The target is the Immunity MXAN-0049 protein domain-containing protein from Myxococcus.

Target sequence: MSRRMGGKGVTDCLRNTLGYLFVSARFRQVLESSAGVDIEYLPIRLINHKGRREPGEFFVANVLGALDCMDMRRSEYEPSALRKGEVFGLRKLELDMSRIEPSRNLFRLTTMPRLIIARWELVQAMELAGLAGVSVSPVGTPVDL

Starting binder sequence: MLYIINVRGGDGTVSFRDLDTDEEIDEDEFAAIMATPGQMPAVEAIIDEDGNIRVITITKTDADGNEYEAVQED

Folding the sequences together gives this model.
Amino acid sequence: MSRRMGGKGVTDCLRNTLGYLFVSARFRQVLESSAGVDIEYLPIRLINHKGRREPGEFFVANVLGALDCMDMRRSEYEPSALRKGEVFGLRKLELDMSRIEPSRNLFRLTTMPRLIIARWELVQAMELAGLAGVSVSPVGTPVDL
Amino acid sequence: MLYIINVRGGDGTVSFRDLDTDEEIDEDEFAAIMATPGQMPAVEAIIDEDGNIRVITITKTDADGNEYEAVQED
């Protein structure tokens, strides 16, 4: 009995090198209920590697706005030479919690806008919904971004 | 506790194309189109067999033939 449903690489969050959040309808429902912020959802037509439209609804979840909440003293990063106030590379992210509203469970950083940060409340909702293809890394741990 | 959502995948650049002309656009132009208020551009995304986004095709123009821009026009 085949275990394939909808293609091997199609999950609830599609990977990319841009830092955009490409989501299934299931992930959208979790975001709508648990992100604590308004998100613009642009419907997308998803074409698989065989050139066929993938069944289901998919979206770009456009997380509006960014917070200036990176703790520059505790973080480890390379400053961007081209974009003032941004970082080029990141080895450890630390955040200033006083700059993050308690109800905001999803946001981007002004210093590295391609990063998408989620609070535990949202991560827990994602896990309870059983979303496939979505993973997270705790803030404060080593990274190579 | 806070987490970085891991969206990074694949080993290369994503190609961006104009849906109407099939010409390449650069990433900054794509970002400006995505940030444009008002009408929703048509977006098509092609994934590889591992599920990584490789090509994004987007309209540069609204239904009236005006290009989306990052600046206020009204």

Every structure and every effect on binding described here is inferred by computation, not observed in an experiment.

## Position 30

What happens with F30→L, in the binder's first helix? It is predicted to diminish binding. Both side chains rest against target Y20, but leucine may be a poorer partner for that ring than phenylalanine. The starting binder remains the best design so far.

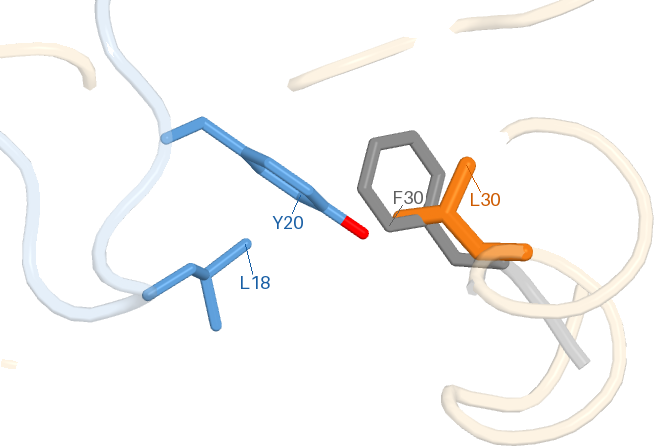
F30→L beside target L18 and Y20, with the old side chain gray, the new one orange and target residues blue. Dashes in these pictures mark polar contacts in a single prediction; the text goes by what most predictions agree on, which may be fewer bonds.

## Position 8

How does R8→N fare in a binder loop? Predicted affinity rises. Arginine only grazes target R15 and N16, and asparagine does likewise while also brushing T17. The benefit may come from removing a positive charge near the target's arginines. This candidate becomes the best design so far.

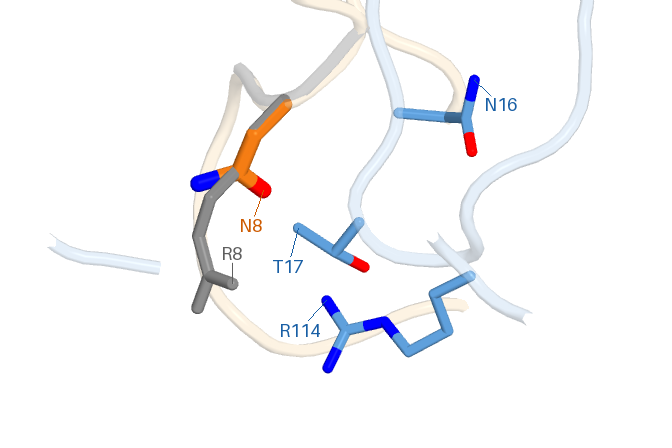
R8→N with target N16, T17 and R114.

## Position 2

Does L2→V matter in the binder's first strand? Predicted binding is essentially unchanged. Valine loses target I117 but still meets L95, M97, R119 and V139, and keeps the backbone hydrogen bond to V139. That seems enough for this largely hydrophobic patch. Leucine stays.

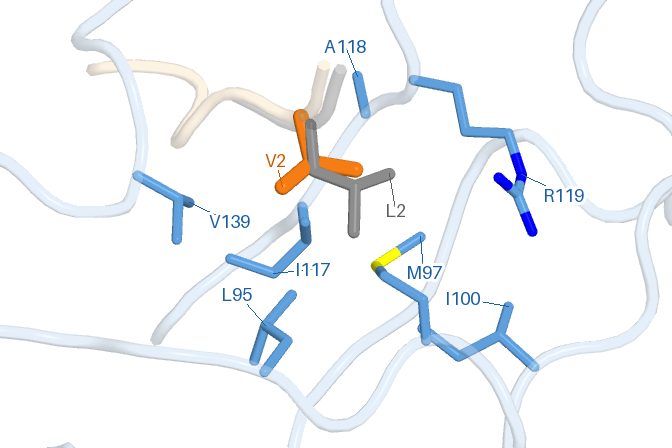
L2→V among target L95, M97, I100, I117, A118, R119 and V139.

## Positions 27 and 31

What about E27→Q/A31→S, both in the first helix? Together they are predicted to boost binding greatly. The old residues hardly reach target L18 and Y20. Now binder Q27 hydrogen-bonds to the backbone of target L18 and lies against R114, while binder S31 hydrogen-bonds to target Y20 and touches P113 and R114. These polar groups probably anchor the helix, though their shares cannot be separated. Both are carried forward.

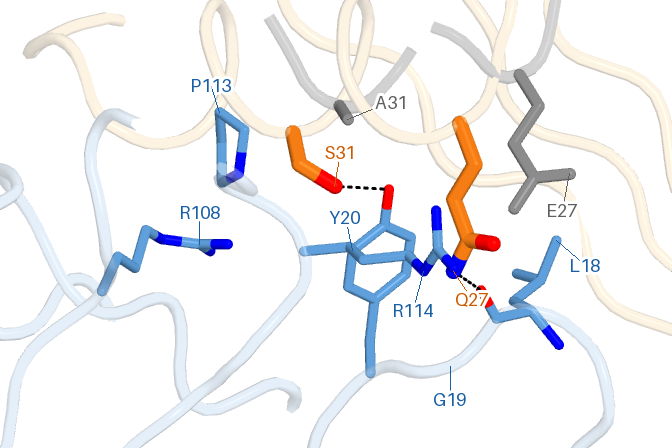
E27→Q/A31→S with target L18, G19, Y20, R108, P113 and R114, the old binder overlaid on the new pose.

## Positions 29 and 38

What follows from E29→L/G38→A? Predicted affinity falls sharply. In the binder's helix, E29 forms a salt bridge with target R83, and in a nearby loop the backbone of binder G38 hydrogen-bonds to target E40. Neither replacement keeps a steady contact, so either loss could be responsible. The pair is dropped.

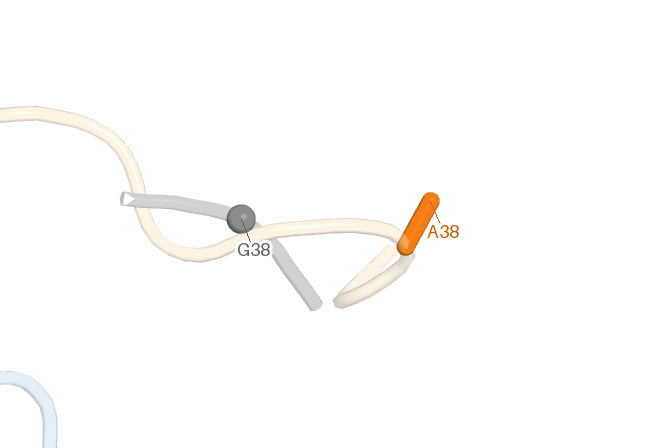
G38→A, with the old binder overlaid on the new pose and no target residue near enough to draw.

## Position 8 again

With the helix now altered, what does N8→R do? The candidate is predicted to bind much more weakly. Asparagine skims the target loop from R15 to G19, whereas arginine brings its positive charge close to target R114. Repulsion would explain both directions of this swap, and N8 is retained.

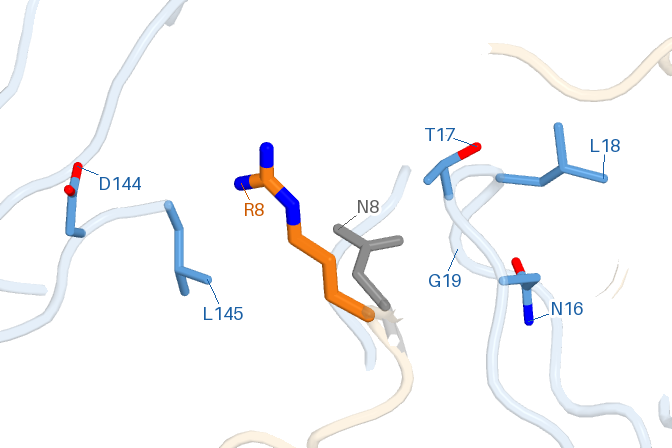
N8→R with target N16, T17, L18, G19, D144 and L145.

## Position 45

Does A45→G make a difference in the binder's fifth strand? It is predicted to be tolerated, with no real change. Glycine makes the same backbone hydrogen bonds to target R45 and I47 as alanine, suggesting that the methyl group adds little. The best design so far keeps alanine.

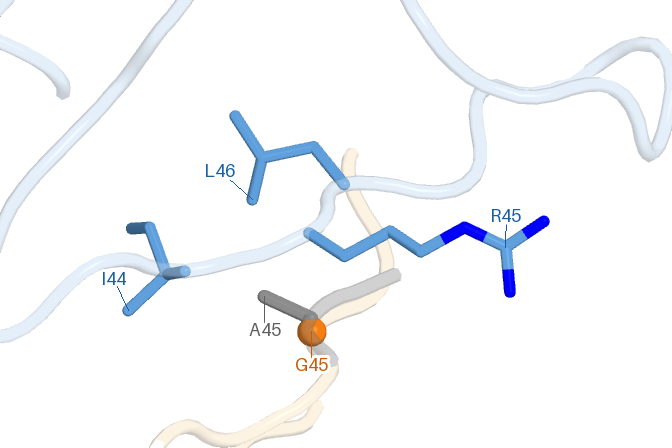
A45→G beside target I44, R45 and L46.

## Positions 2 and 43

How does L2→F/V43→I compare? Predicted binding is reduced. Binder F2 keeps leucine's partners and adds target I100 and F107. In a binder loop, I43 touches target L42 and I44 as valine does, but loses the backbone hydrogen bond to P43. That loss or crowding around the new ring might be the cause, and neither mutation is kept.

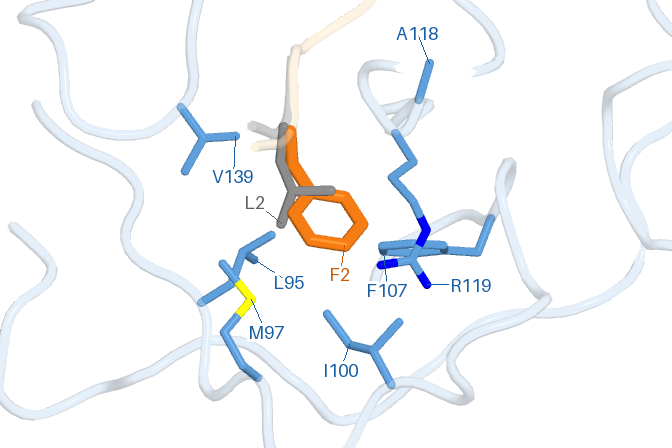
L2→F among target L95, M97, I100, F107, A118, R119 and V139.

## Position 29

What is the effect of E29→K? It is predicted to be severely damaging. The salt bridge to target R83 disappears, and lysine finds no lasting partner. Since the earlier candidate with leucine here also loses that bridge, the negative charge is probably what counts. E29 stays.

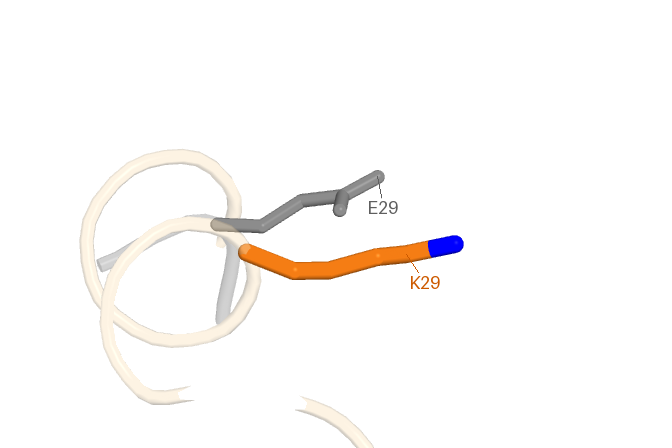
E29→K, with the old binder overlaid on the new pose and no target residue within drawing range.

## Position 50

And D50→A, in a binder loop? Predicted affinity falls steeply. Aspartate only brushes target K8, G9 and V10, and alanine just G9, so local contacts explain little. The acid may attract target K8 or steady its own loop. The mutation is discarded.

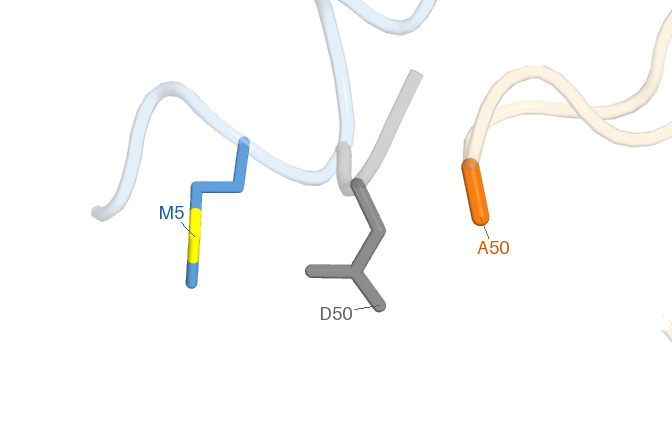
D50→A with target M5, the old binder overlaid on the new pose.

## Positions 4 and 72

What does I4→K/Q72→G do to these two binder strands? The pair is predicted to diminish binding greatly. Binder I4 nestles against target L93 and I117; lysine meets L115 instead, keeping the backbone bond to S137. Binder Q72 hydrogen-bonds to target T17 and L18, while glycine has no stable contact. A charge in a hydrophobic site and the lost hydrogen bonds are both plausible costs. Neither mutation goes forward.

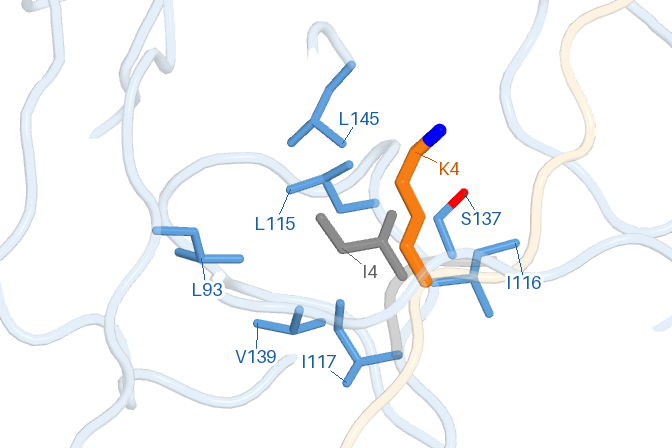
I4→K among target L93, L115, I116, I117, S137, V139 and L145.

## Position 3

Where does Y3→I lead, in the first strand? Predicted binding is much reduced. Tyrosine lies against target W120, V123, V136, S137 and P138. Isoleucine loses only S137 from that set and keeps the backbone bond to A118, but its branched shape probably fills the site less well than a flat ring. Y3 remains.

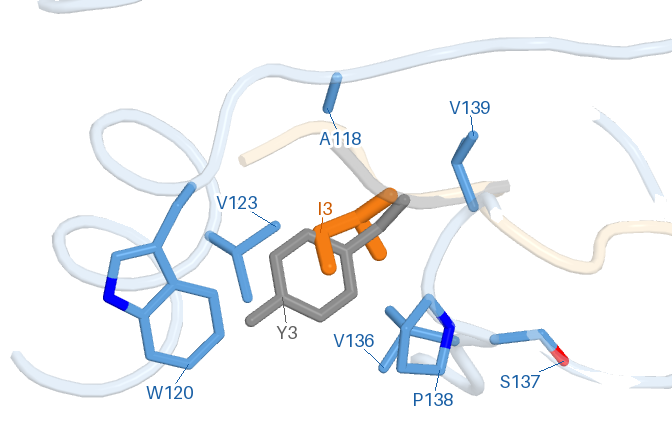
Y3→I among target A118, W120, V123, V136, S137, P138 and V139.

## Positions 3 and 50

What comes of Y3→F/D50→E? Predicted binding is about the same. Binder F3 preserves all of tyrosine's contacts, and E50 stays at the fringe, near target G9 and V10. This suggests that the ring and the negative charge matter more than the hydroxyl or the acid's length. The best design so far is not replaced.

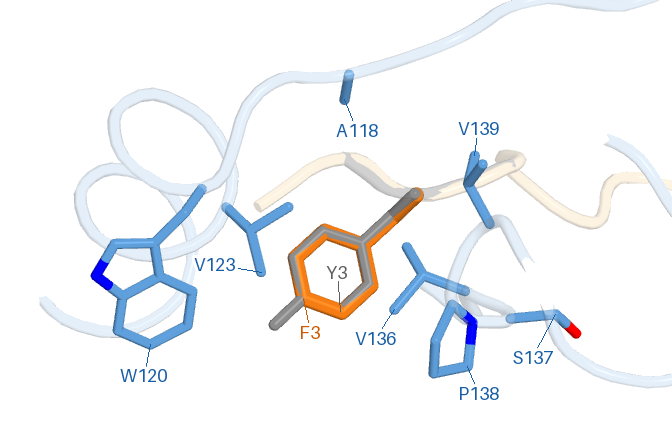
Y3→F among target A118, W120, V123, V136, S137, P138 and V139.

## Position 45 again

How does the interface respond to A45→L? This candidate is predicted to bind far more weakly. Leucine keeps the backbone bonds and adds contacts with target F22, I44 and L46, yet binder I4 and V7 lose contacts elsewhere. With glycine tolerated, a likely reading is that this spot has room only for a small residue. Alanine stays.

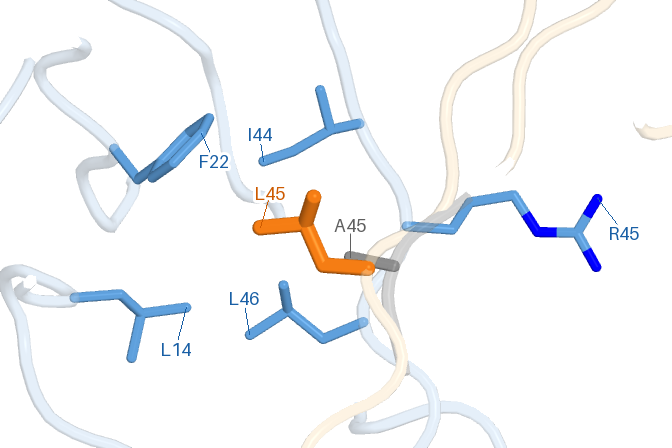
A45→L with target L14, F22, I44, R45 and L46.

## Positions 3 and 53

What should we expect of Y3→L/I53→M? The combination is predicted to be highly damaging. Binder L3 reaches the same target residues as tyrosine, and in a binder loop M53 adds target L46 to isoleucine's partners L14, N16 and F22. These contacts do not explain the drop. Losing the ring would fit the isoleucine result at position 3, but methionine may contribute too. Both are set aside.

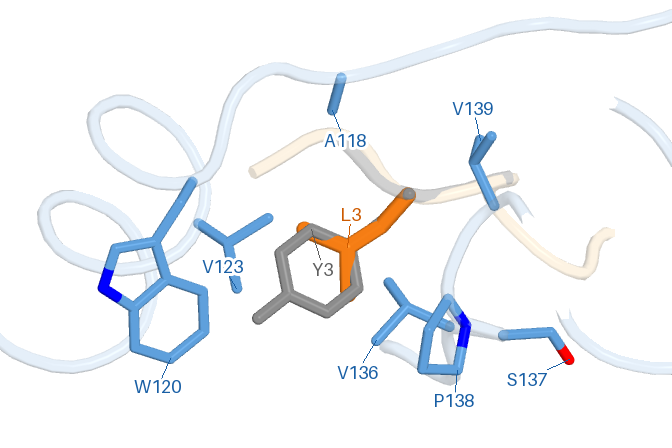
Y3→L among target A118, W120, V123, V136, S137, P138 and V139.

## Position 44

What does E44→Q change in the fifth strand? Predicted affinity falls a long way, although glutamine sits closer against target R45 and I47 than glutamate does. Binder E44 forms a salt bridge with target R45 in the starting design, so its charge may still help even when contact is light. Glutamate is kept.

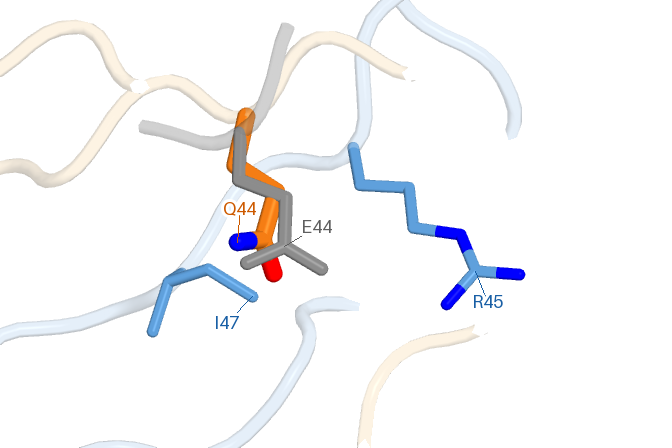
E44→Q beside target R45 and I47.

## Position 41

How about P41→E, in the binder's fourth strand? It is predicted to be advantageous. Both residues only skim target L42, so direct contact offers no explanation. Glutamate restores a backbone NH that proline lacks, which may suit a strand, and binder I58 now reaches target V60. This candidate is the new best design so far.

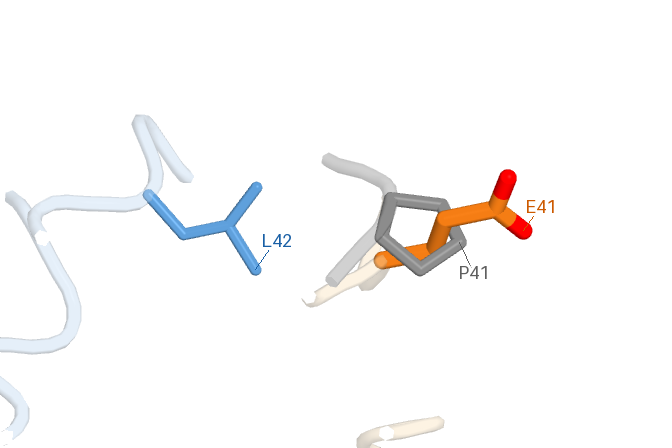
P41→E beside target L42.

## Position 27

What happens with Q27→I? It is predicted to diminish binding substantially. Isoleucine cannot make glutamine's hydrogen bond to the backbone of target L18, and it loses contact with R114. The original glutamate lacks that bond too, which points to the amide as the useful feature. Q27 is retained.

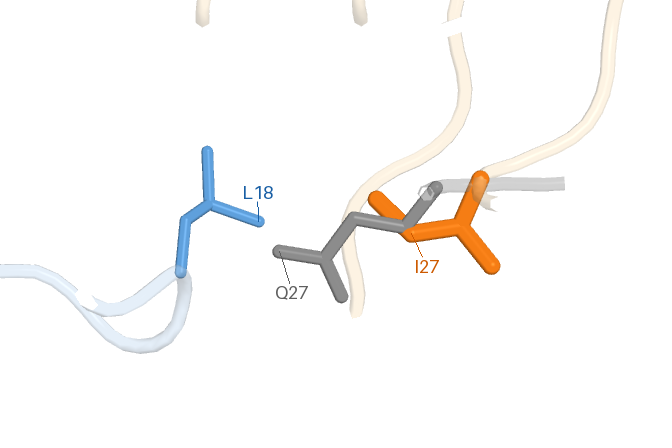
Q27→I beside target L18, with the old binder overlaid on the new pose.

## Positions 3 and 28

How does Y3→L/D28→Y turn out? Predicted binding is greatly reduced. Binder L3 loses touch with target V123. In the helix, binder D28 lies against target M112, P113 and R114, with both a salt bridge to R114 and a hydrogen bond to its backbone; tyrosine keeps only M112. Either mutation could account for the result, and both are left behind.

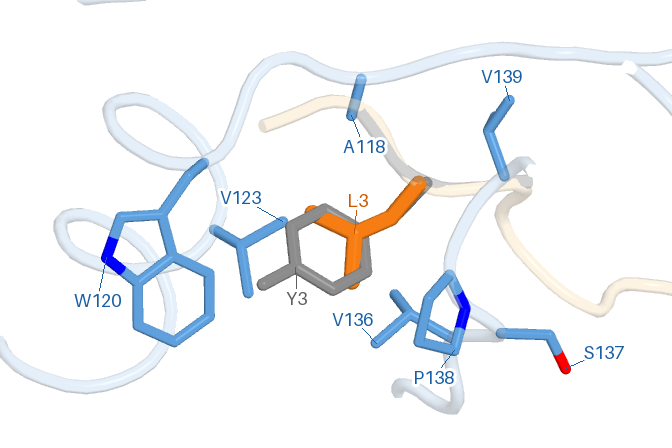
Y3→L with target A118, W120, V123, V136, S137, P138 and V139.

## What the predictions favor

The best design overall carries R8→N/E27→Q/A31→S/P41→E. Its interface is modelled with confidence, and it is predicted to bind far more tightly than the starting binder.

Final binder sequence: MLYIINVNGGDGTVSFRDLDTDEEIDQDEFSAIMATPGQMEAVEAIIDEDGNIRVITITKTDADGNEYEAVQED

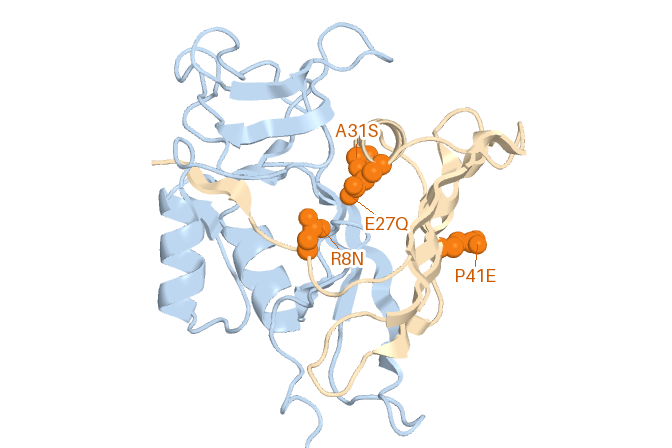
The final complex, with the target pale blue, the binder pale orange and side chains that differ from the start as orange spheres.

The predictions favor a binder that pairs its backbone with the target at two sites. Its first strand runs along target I116 to W120 and S135 to V139, and appears to need a moderate aliphatic residue at position 2, an aromatic ring at 3 and probably a hydrophobic residue at 4. Binder residues 45 and 47 pair with target R45 to H49, where position 45 should stay small.

In the helix, the predictions favor glutamine at binder position 27, accompanied by serine at 31, and phenylalanine at 30, facing target L18, Y20 and R114. Acids are preferred at binder positions 29 and 44, near target R83 and R45, and at 50. Binder D28 and Q72 also look worth keeping, though each is changed only as part of a pair. Asparagine suits position 8, and glutamate is preferred to proline at 41.

The changes to avoid, on these predictions, are a positive charge at binder position 8 or 29, removal of those acids, loss of the ring at 3, and bulk at 45, even when it adds contacts.